Reshaping a nanobody against the helices of FliS

A tryptophan, the only one in its chain, sits among the helices of FliS, a flagellar export chaperone from Bacillaceae and our target. The binder is a nanobody. Every structure and every effect on binding described here comes from computation, with nothing measured by experiment.

Target sequence: MDYQKVKGKYEEASVVTASNNEIIILMIQKALQNLEKAKIAIQICNLPEKNRLLNQVQQIVLELMTYVNMQTEEGKRVLALYDYINRRLIEANIEKSVLKVNEVEEYFMELLAAWKDVKKQHVKLKCSKE

Starting nanobody: EVQLVESGGGLVQPGGSLRLSCAASGFTRRIFFMAWFRQAPGKEREFVAESSRGGDTKYGASVVGRFTMSRDDSKNTVYLQMNSLRAEDTAVYYCAAPELLPLSLEYPYWGQGTLVTVSS

Predicted complex (target, then binder):
């Protein structure tokens, strides 16, 4: 999916009510759901479903990259991680490897925890200003 | 809970070579980047090199072209190949790692260091 198209759609549809953090959390949660289903698809040899699900996770990674500030060292580190995840997804798909899907799933779980922690800090700052 | 252990330091002549190793243990999935720093007596700690599991690598200006960092992820180990060593490369070399994801550039994990001495 073209990330320019995805970005424009989010800005158009949810400008007032959604934050980038909330969108990122939802995308990571969707990636995790697809990874779990992909492991099942591998185990039952449903190769078209495996391919569809893992390709969808790769598209989610590309979308996540659009939220990264490449001008900061923190952003460069996050991009390096996303790039690695994408390469491992390709390998997992080709090799039909539940082990490599598990590795990617662990990275997404760490990402989810990190983004939820950022969201909690944002809420705390709002409360302390009031 | 994450532990970093350096090895491979020693005495070497100017122009010589030495290979350092850093093995990580504990919850190593949280370590995506690993780095080398060094500290000469009486000087501030200096960045030497950093590598990601994905192969992204960067070097400090004083060592670029002479030092090469590599990884063996199956052993959770990084290496620093040091060539064309000079007296000013004499230092304690430290392995360090940042957290996988905070938005901070700090290094909370450090090894105890390994001494490299370059002298005739």
């Amino acid at each position: 999916m073209d990330y320019q198209k995805v970005k424009g759609k989010y800005e158009e549809a949810s400008v007032v009510t959604a934050s980038n953090n909330e969108i990122i959390i939802l995308m990571i949660q969707k990636a995790l759901q697809n990874l779990e289903k992909a492991k099942i698809a591998i185990q039952i040899c449903n190769l078209p479903e495996k391919n569809r699900l893992l390709n969808q996770v790769q598209q989610i990674v590309l979308e996540l990259m659009t939220y990264v500030n490449m001008q900061t060292e923190e952003g460069k580190r996050v991009l390096a991680l996303y790039d690695y995840i994408n390469r491992r997804l390709i390998e997992a798909n080709i090799e039909k490897s539940v082990l490599k899907v598990n590795e990617v799933e662990e990275y997404f779980m760490e990402l989810l925890a990190a983004w939820k922690d950022v969201k909690k800090q944002h809420v705390k700052l709002k409360c302390s200003k009031e | 809970e994450v532990q970093l252990v350096e090895s491979g330091g020693g005495l070497v002549q100017p122009g010589g070579s030495l290979r350092l190793s850093c093995a990580a243990s504990g919850f190593t999935r949280r370590i995506f980047f690993m780095a080398w720093f060094r500290q000469a007596p009486g000087k501030e700690r200096e960045f030497v090199a950093e590598s990601s599991r994905g192969g992204d690598t960067k070097y400090g200006a004083s060592v670029v072209g002479r030092f090469t960092m590599s990884r063996d992820d199956s052993k959770n180990t990084v290496y620093l190949q040091m060539n064309s060593l000079r007296a000013e490369d004499t230092a304690v070399y430290y392995c360090a790692a940042p957290e996988l994801l905070p938005l901070s550039l700090e290094y909370p994990y450090w090894g105890q260091g390994t001494l490299v001495t370059v002298s005739s």

Numbering runs sequentially along each chain, without an antibody scheme. Each trial edits the best nanobody so far, called the incumbent, and is judged against it.

In the binder's third binding loop, CDR3, Leu103 rests against target Val118, and Tyr107 hydrogen-bonds to target Arg77. If we introduce L103F+Y107R, should we expect the binder to improve? Yes, improvement is expected, and both edits carry forward. The pose shifts, Phe103 reaches target Val15, Ala114, Trp115 and Val118, and Arg107 has no steady partner. Binder Arg53 gains a salt bridge to target Glu103, while binder Arg29 loses its bridge to target Glu106. The larger ring probably fills the hydrophobic patch better, though neither edit is tested alone.

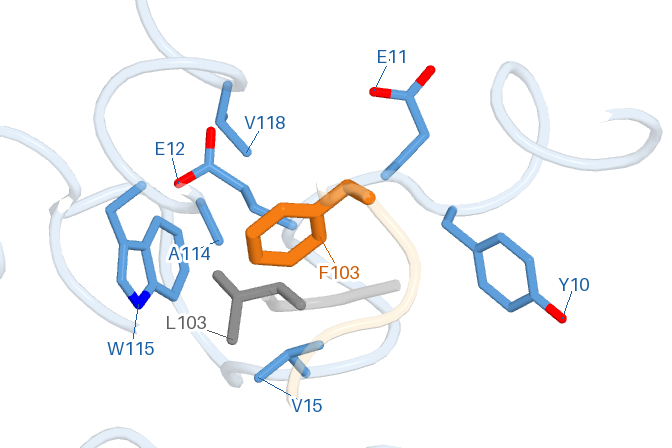
L103F near target Val15, Ala114, Trp115 and Val118, with the old binder laid onto the new pose, the old side chain gray, the new one orange and target residues blue. The close-ups each come from a single predicted structure, whose polar contacts are dashed; some don't hold up in repeat predictions, and the text doesn't count them.

Binder Glu50, in CDR2, forms a salt bridge with target Arg77, while Leu100, in CDR3, nestles against target Leu81, Tyr107, Glu110 and Leu111. Should E50Q+L100I be avoided? Yes, predicted binding drops sharply. Gln50 still touches Arg77 but cannot pair charges with it, and Ile100 keeps only Leu81. Either loss could explain the result.

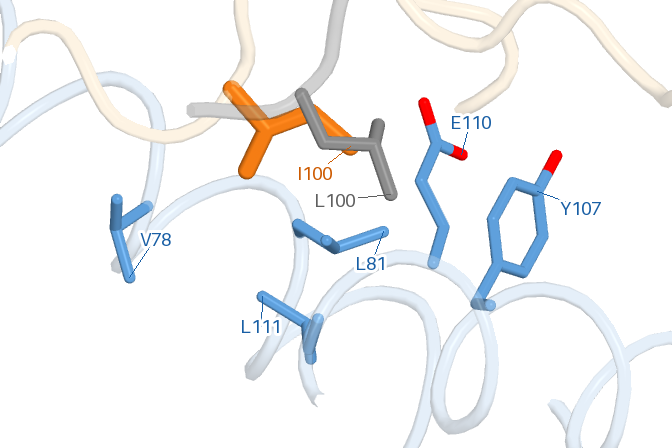
L100I beside target Leu81, Tyr107, Glu110 and Leu111.

Binder Asp56 grazes target Ala80, and Phe103 covers the patch around target Trp115. Does the D56I+F103R variant show enhanced predicted affinity over the incumbent? No, it is greatly diminished. In a shifted pose, Ile56 has no lasting contact and Arg103 only brushes target Gln121. A charged side chain seems a poor match for that nonpolar patch, although D56I may contribute.

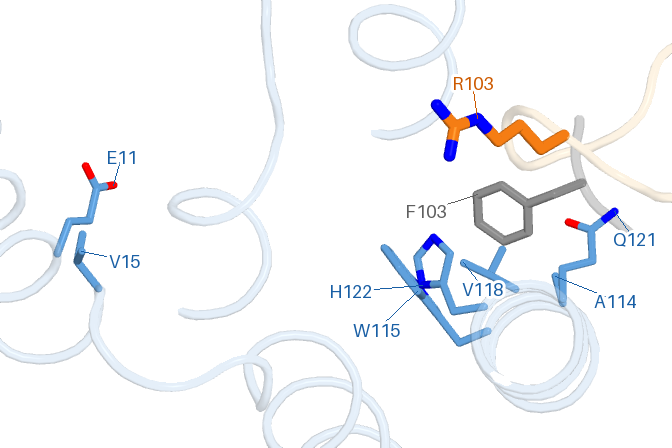
F103R with target Val15, Trp115, Val118 and Gln121.

Binder Phe33, in CDR1, lies against target Arg77, and binder Glu99 lightly touches target Arg77 and Glu110. Should we expect an improvement from F33Q+E99L? No, expect a steep decline. The variant cannot be placed reliably, so its contacts are unknown. Removing both a ring and a negative charge near the arginine may leave it poorly accommodated.

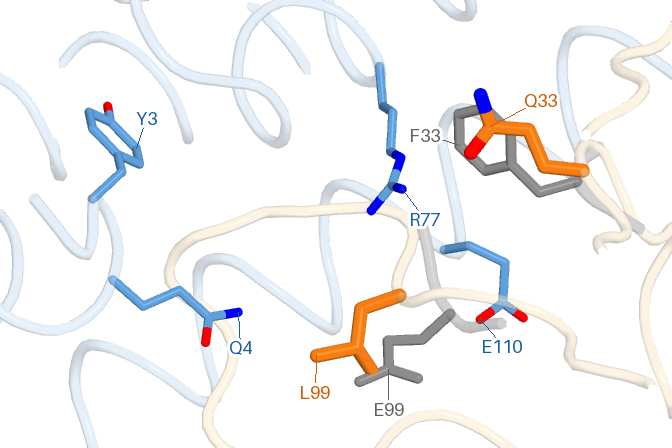
F33Q+E99L with target Tyr3, Gln4, Arg77 and Glu110.

Binder Phe32 sits among target Ala80, Leu81, Tyr84 and Tyr107, while binder Glu99 still skims target Arg77 and Glu110. Should F32S+E99K be avoided? Yes, computed binding falls a long way, and no dependable pose emerges. Serine is probably too small and polar to replace the ring, but the charge reversal could also hurt.

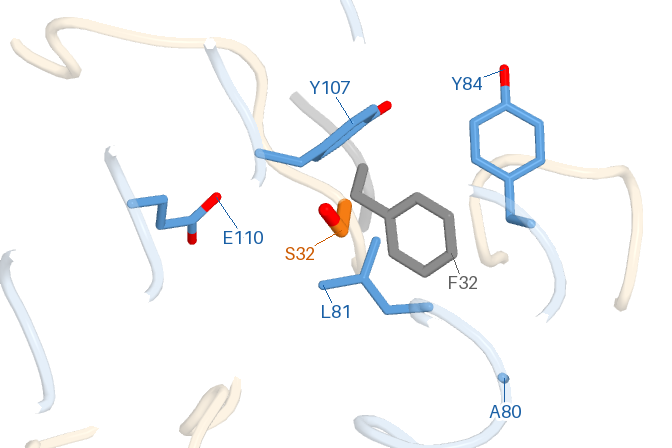
F32S among target Ala80, Leu81, Tyr84 and Tyr107.

Binder Leu100 occupies its place by target Leu81 and Leu111, and Leu105 meets target Asp117 through packing and a backbone hydrogen bond. Does L100E+L105I enhance predicted affinity? No, it is much diminished. The nanobody adopts a different pose, with Glu100 just reaching target Glu110 and Ile105 lying against target Glu73 and Glu74. A carboxylate plausibly fits badly between leucines and beside another acid, though its effect is not isolated.

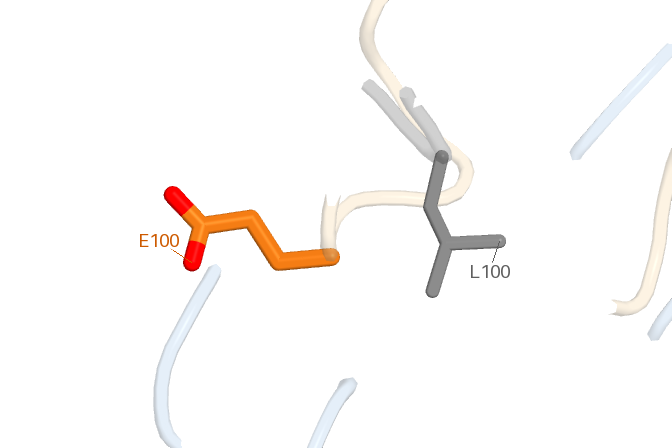
L100E, with the old binder laid onto the new pose and no target residue near enough to draw.

Binder Ser52 has no regular contact, and Leu105 still holds target Asp117. If we introduce S52N+L105R, should the binder improve? Yes, a large improvement is expected, and this becomes the incumbent. Asn52 grazes target Ala80, Arg105 only brushes Asp117, and binder Glu106 now lies near the like-charged target Glu110. Arginine may suit the acidic surroundings, but these contacts do not explain so large a gain.

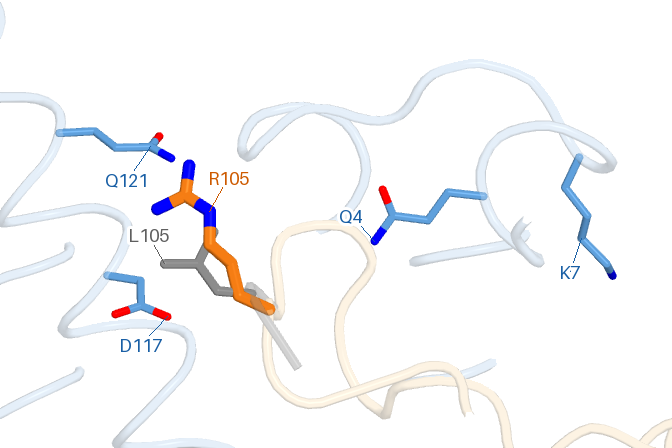
L105R with target Gln4, Lys7, Asp117 and Gln121.

Binder Gly54 lies at the edge of target Tyr84 and Arg87, and binder Pro108 has no steady partner. Should G54D+P108N be avoided? Yes, modelled binding drops heavily. Asp54 forms a salt bridge with Arg87 but also approaches target Asp83, and Asn108 meets target Tyr3. Binder Arg30 trades its contacts with target Glu103, Glu106 and Tyr107 for a bridge to target Glu110. Repulsion and lost packing may outweigh the new charge pairs.

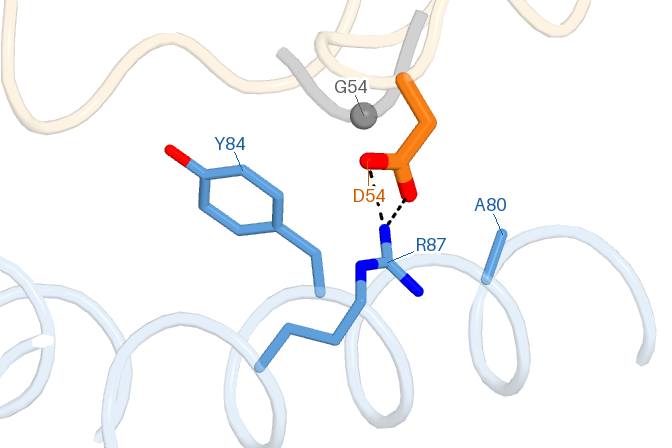
G54D near target Ala80, Tyr84 and Arg87.

Binder Phe33 leans on target Arg77, and binder Pro98 on target Tyr3. Does F33V+P98G show higher predicted affinity than the incumbent? No, it is far lower, with no trustworthy pose to inspect. Valine may be too short to cover the arginine, and glycine may loosen CDR3.

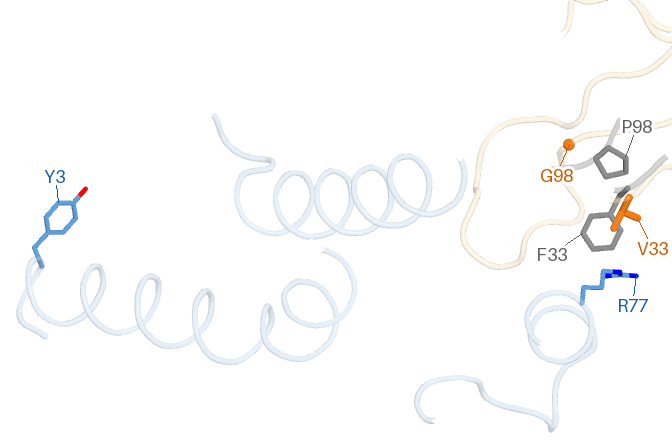
F33V+P98G with target Tyr3 and Arg77.

Binder Arg29 skims target Glu106 and Glu110, while Leu101 fits against target Val15, Leu111, Ala114 and Trp115. Would we expect R29Q+L101I to improve the binder? No, expect a large decline. Gln29 settles against Glu110, Ile101 loses Val15, and neighbouring Leu100 loses target Tyr107, Leu111 and its backbone hydrogen bond to Glu110. Isoleucine branches closer to the backbone than leucine, which may disturb the loop's fit.

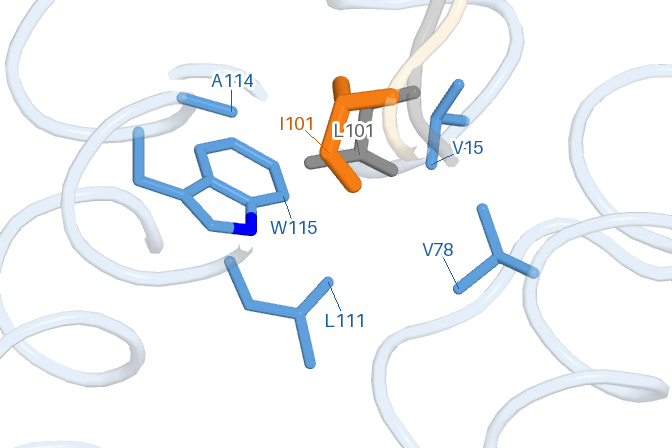
L101I among target Val15, Val78, Leu111, Ala114 and Trp115.

Binder Arg30 lies against target Glu103 and Tyr107, with a backbone hydrogen bond to target Glu106. The binder's own Glu106 sits close to target Glu110. Should R30H+E106R be avoided? No, predicted binding rises, and both edits join the incumbent. His30 keeps the old contacts and adds packing and a further hydrogen bond with target Glu106. Arg106 replaces the like-charge pairing with a salt bridge to Glu110. Either edit, or both, could supply the gain.

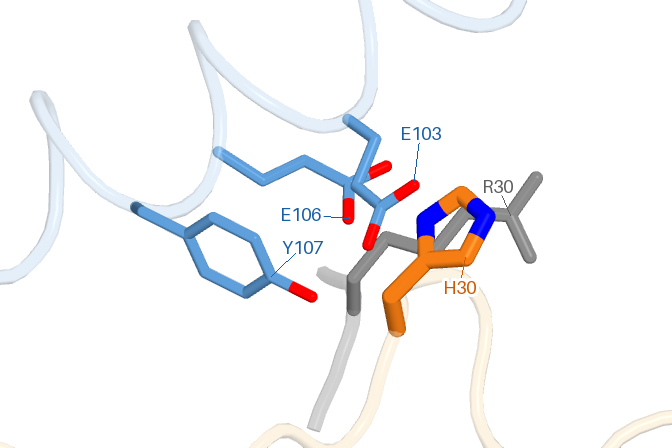
R30H beside target Glu103, Glu106 and Tyr107.

Binder Asp56 makes faint contact with target Ala80, and Leu101 spans target Val15, Leu111, Ala114 and Trp115. Does D56T+L101I enhance computed affinity? No, it is diminished. Thr56 finds no stable partner, and Ile101 exchanges Val15 and Leu111 for target Val78. Binder Leu100 again loses target Tyr107 and its backbone bond to target Glu110. Seeing these losses with a different companion edit strengthens the case against isoleucine here.

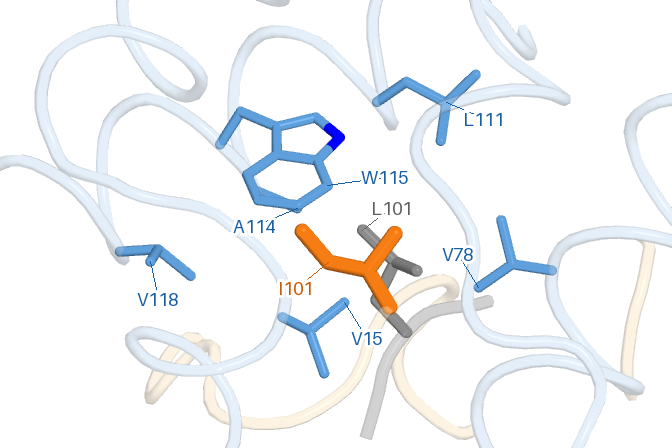
L101I with target Val15, Val78, Leu111, Trp115 and Val118.

Binder Phe32 remains against target Ala80, Leu81, Tyr84 and Tyr107, and Arg106 pairs with target Glu110. If we introduce F32N+R106K, should we expect improvement? No, expect a severe decline, with no reliable placement of the binder. Lysine preserves the positive charge, so the lost ring is the likelier cause, in keeping with the earlier serine variant.

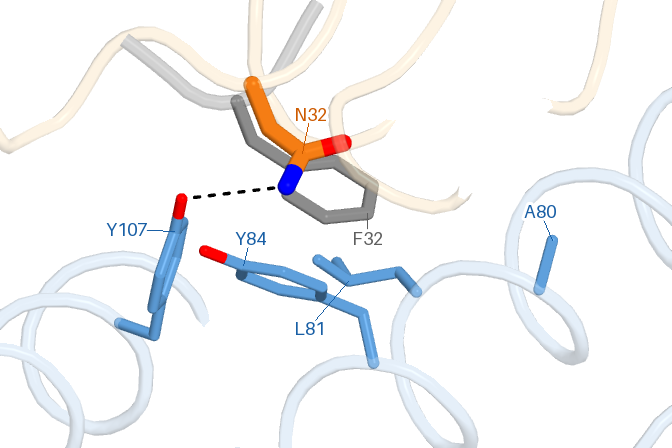
F32N among target Ala80, Leu81, Tyr84 and Tyr107.

Binder His30 engages target Glu103, Glu106 and Tyr107, while Pro102 rests on target Val15 and Glu74. Should H30N+P102N be avoided? Yes, predicted binding drops steeply. Asn30 keeps a hydrogen bond to target Glu106 but loses the packing and backbone bond there. Asn102 hydrogen-bonds to target Glu74 and Arg77 but gives up Val15, and binder Phe103 loses target Ala114. The new polar bonds may not repay the loss of close fit and proline's rigidity.

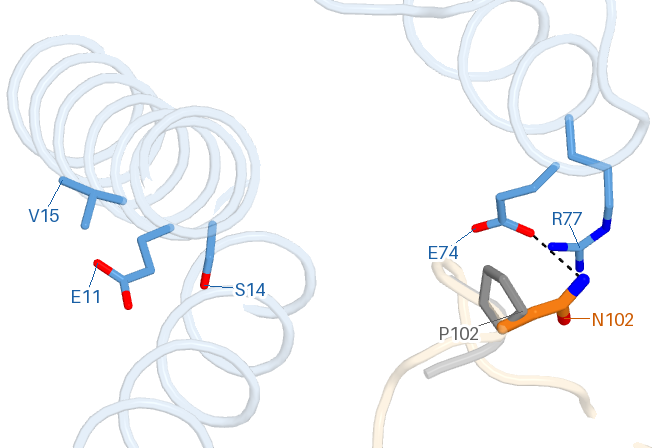
P102N near target Val15, Glu74 and Arg77.

Binder Leu100 contacts target Leu81, Tyr107, Glu110 and Leu111, and Phe103 covers target Val15, Ala114, Trp115 and Val118. Does L100R+F103M show enhanced modelled affinity? No, it is greatly diminished. The pose shifts, Arg100 pairs with target Asp117, Met103 keeps only Ala114 and Trp115, and binder Arg106 loses its salt bridge. As with glutamate, a charged residue at position 100 appears unable to take leucine's place.

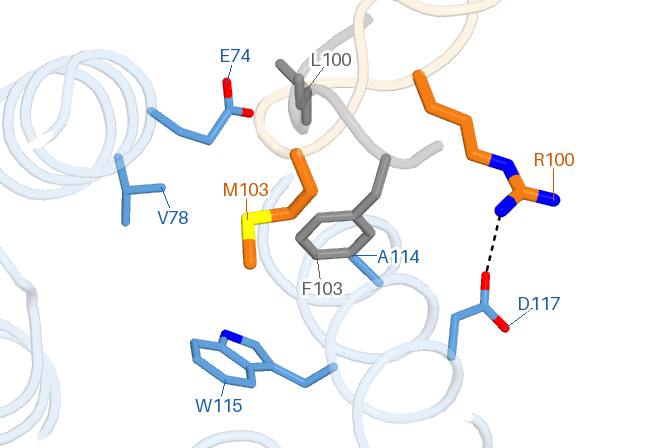
L100R+F103M near target Ala114, Trp115 and Asp117, with the old binder laid onto the new pose.

The best design overall carries R30H+S52N+L103F+L105R+E106R+Y107R. It is predicted to bind far better than the starting nanobody, and its interface is modelled with confidence.

Final sequence: EVQLVESGGGLVQPGGSLRLSCAASGFTRHIFFMAWFRQAPGKEREFVAESNRGGDTKYGASVVGRFTMSRDDSKNTVYLQMNSLRAEDTAVYYCAAPELLPFSRRRPYWGQGTLVTVSS

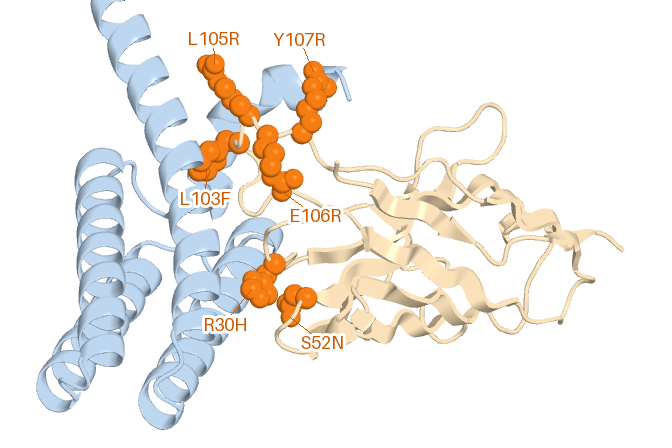
The whole final complex, with the target pale blue, the binder pale orange and side chains that differ from the start as orange spheres.

Because the edits come in pairs, preferences at single positions remain inferences. The predictions favor a nonpolar stretch of CDR3 with a specific shape: Leu100 against target Leu81 and Leu111, Leu101 and Phe103 around target Trp115, and Pro102 on target Val15. In CDR1 they favor rings, with Phe32 beside target Tyr84 and Tyr107, Phe33 on target Arg77, and His30 hydrogen-bonding to target Glu106.

Around this core, the favored design matches charges. Binder Glu50 meets target Arg77, and binder Arg53, Lys58, Arg105 and Arg106 face target Glu103, Glu73, Asp117 and Glu110, respectively. The predictions argue against charge at binder positions 100 and 103, isoleucine at 100 or 101, removing the rings at 32 and 33, and giving up close packing to gain a salt bridge or hydrogen bond.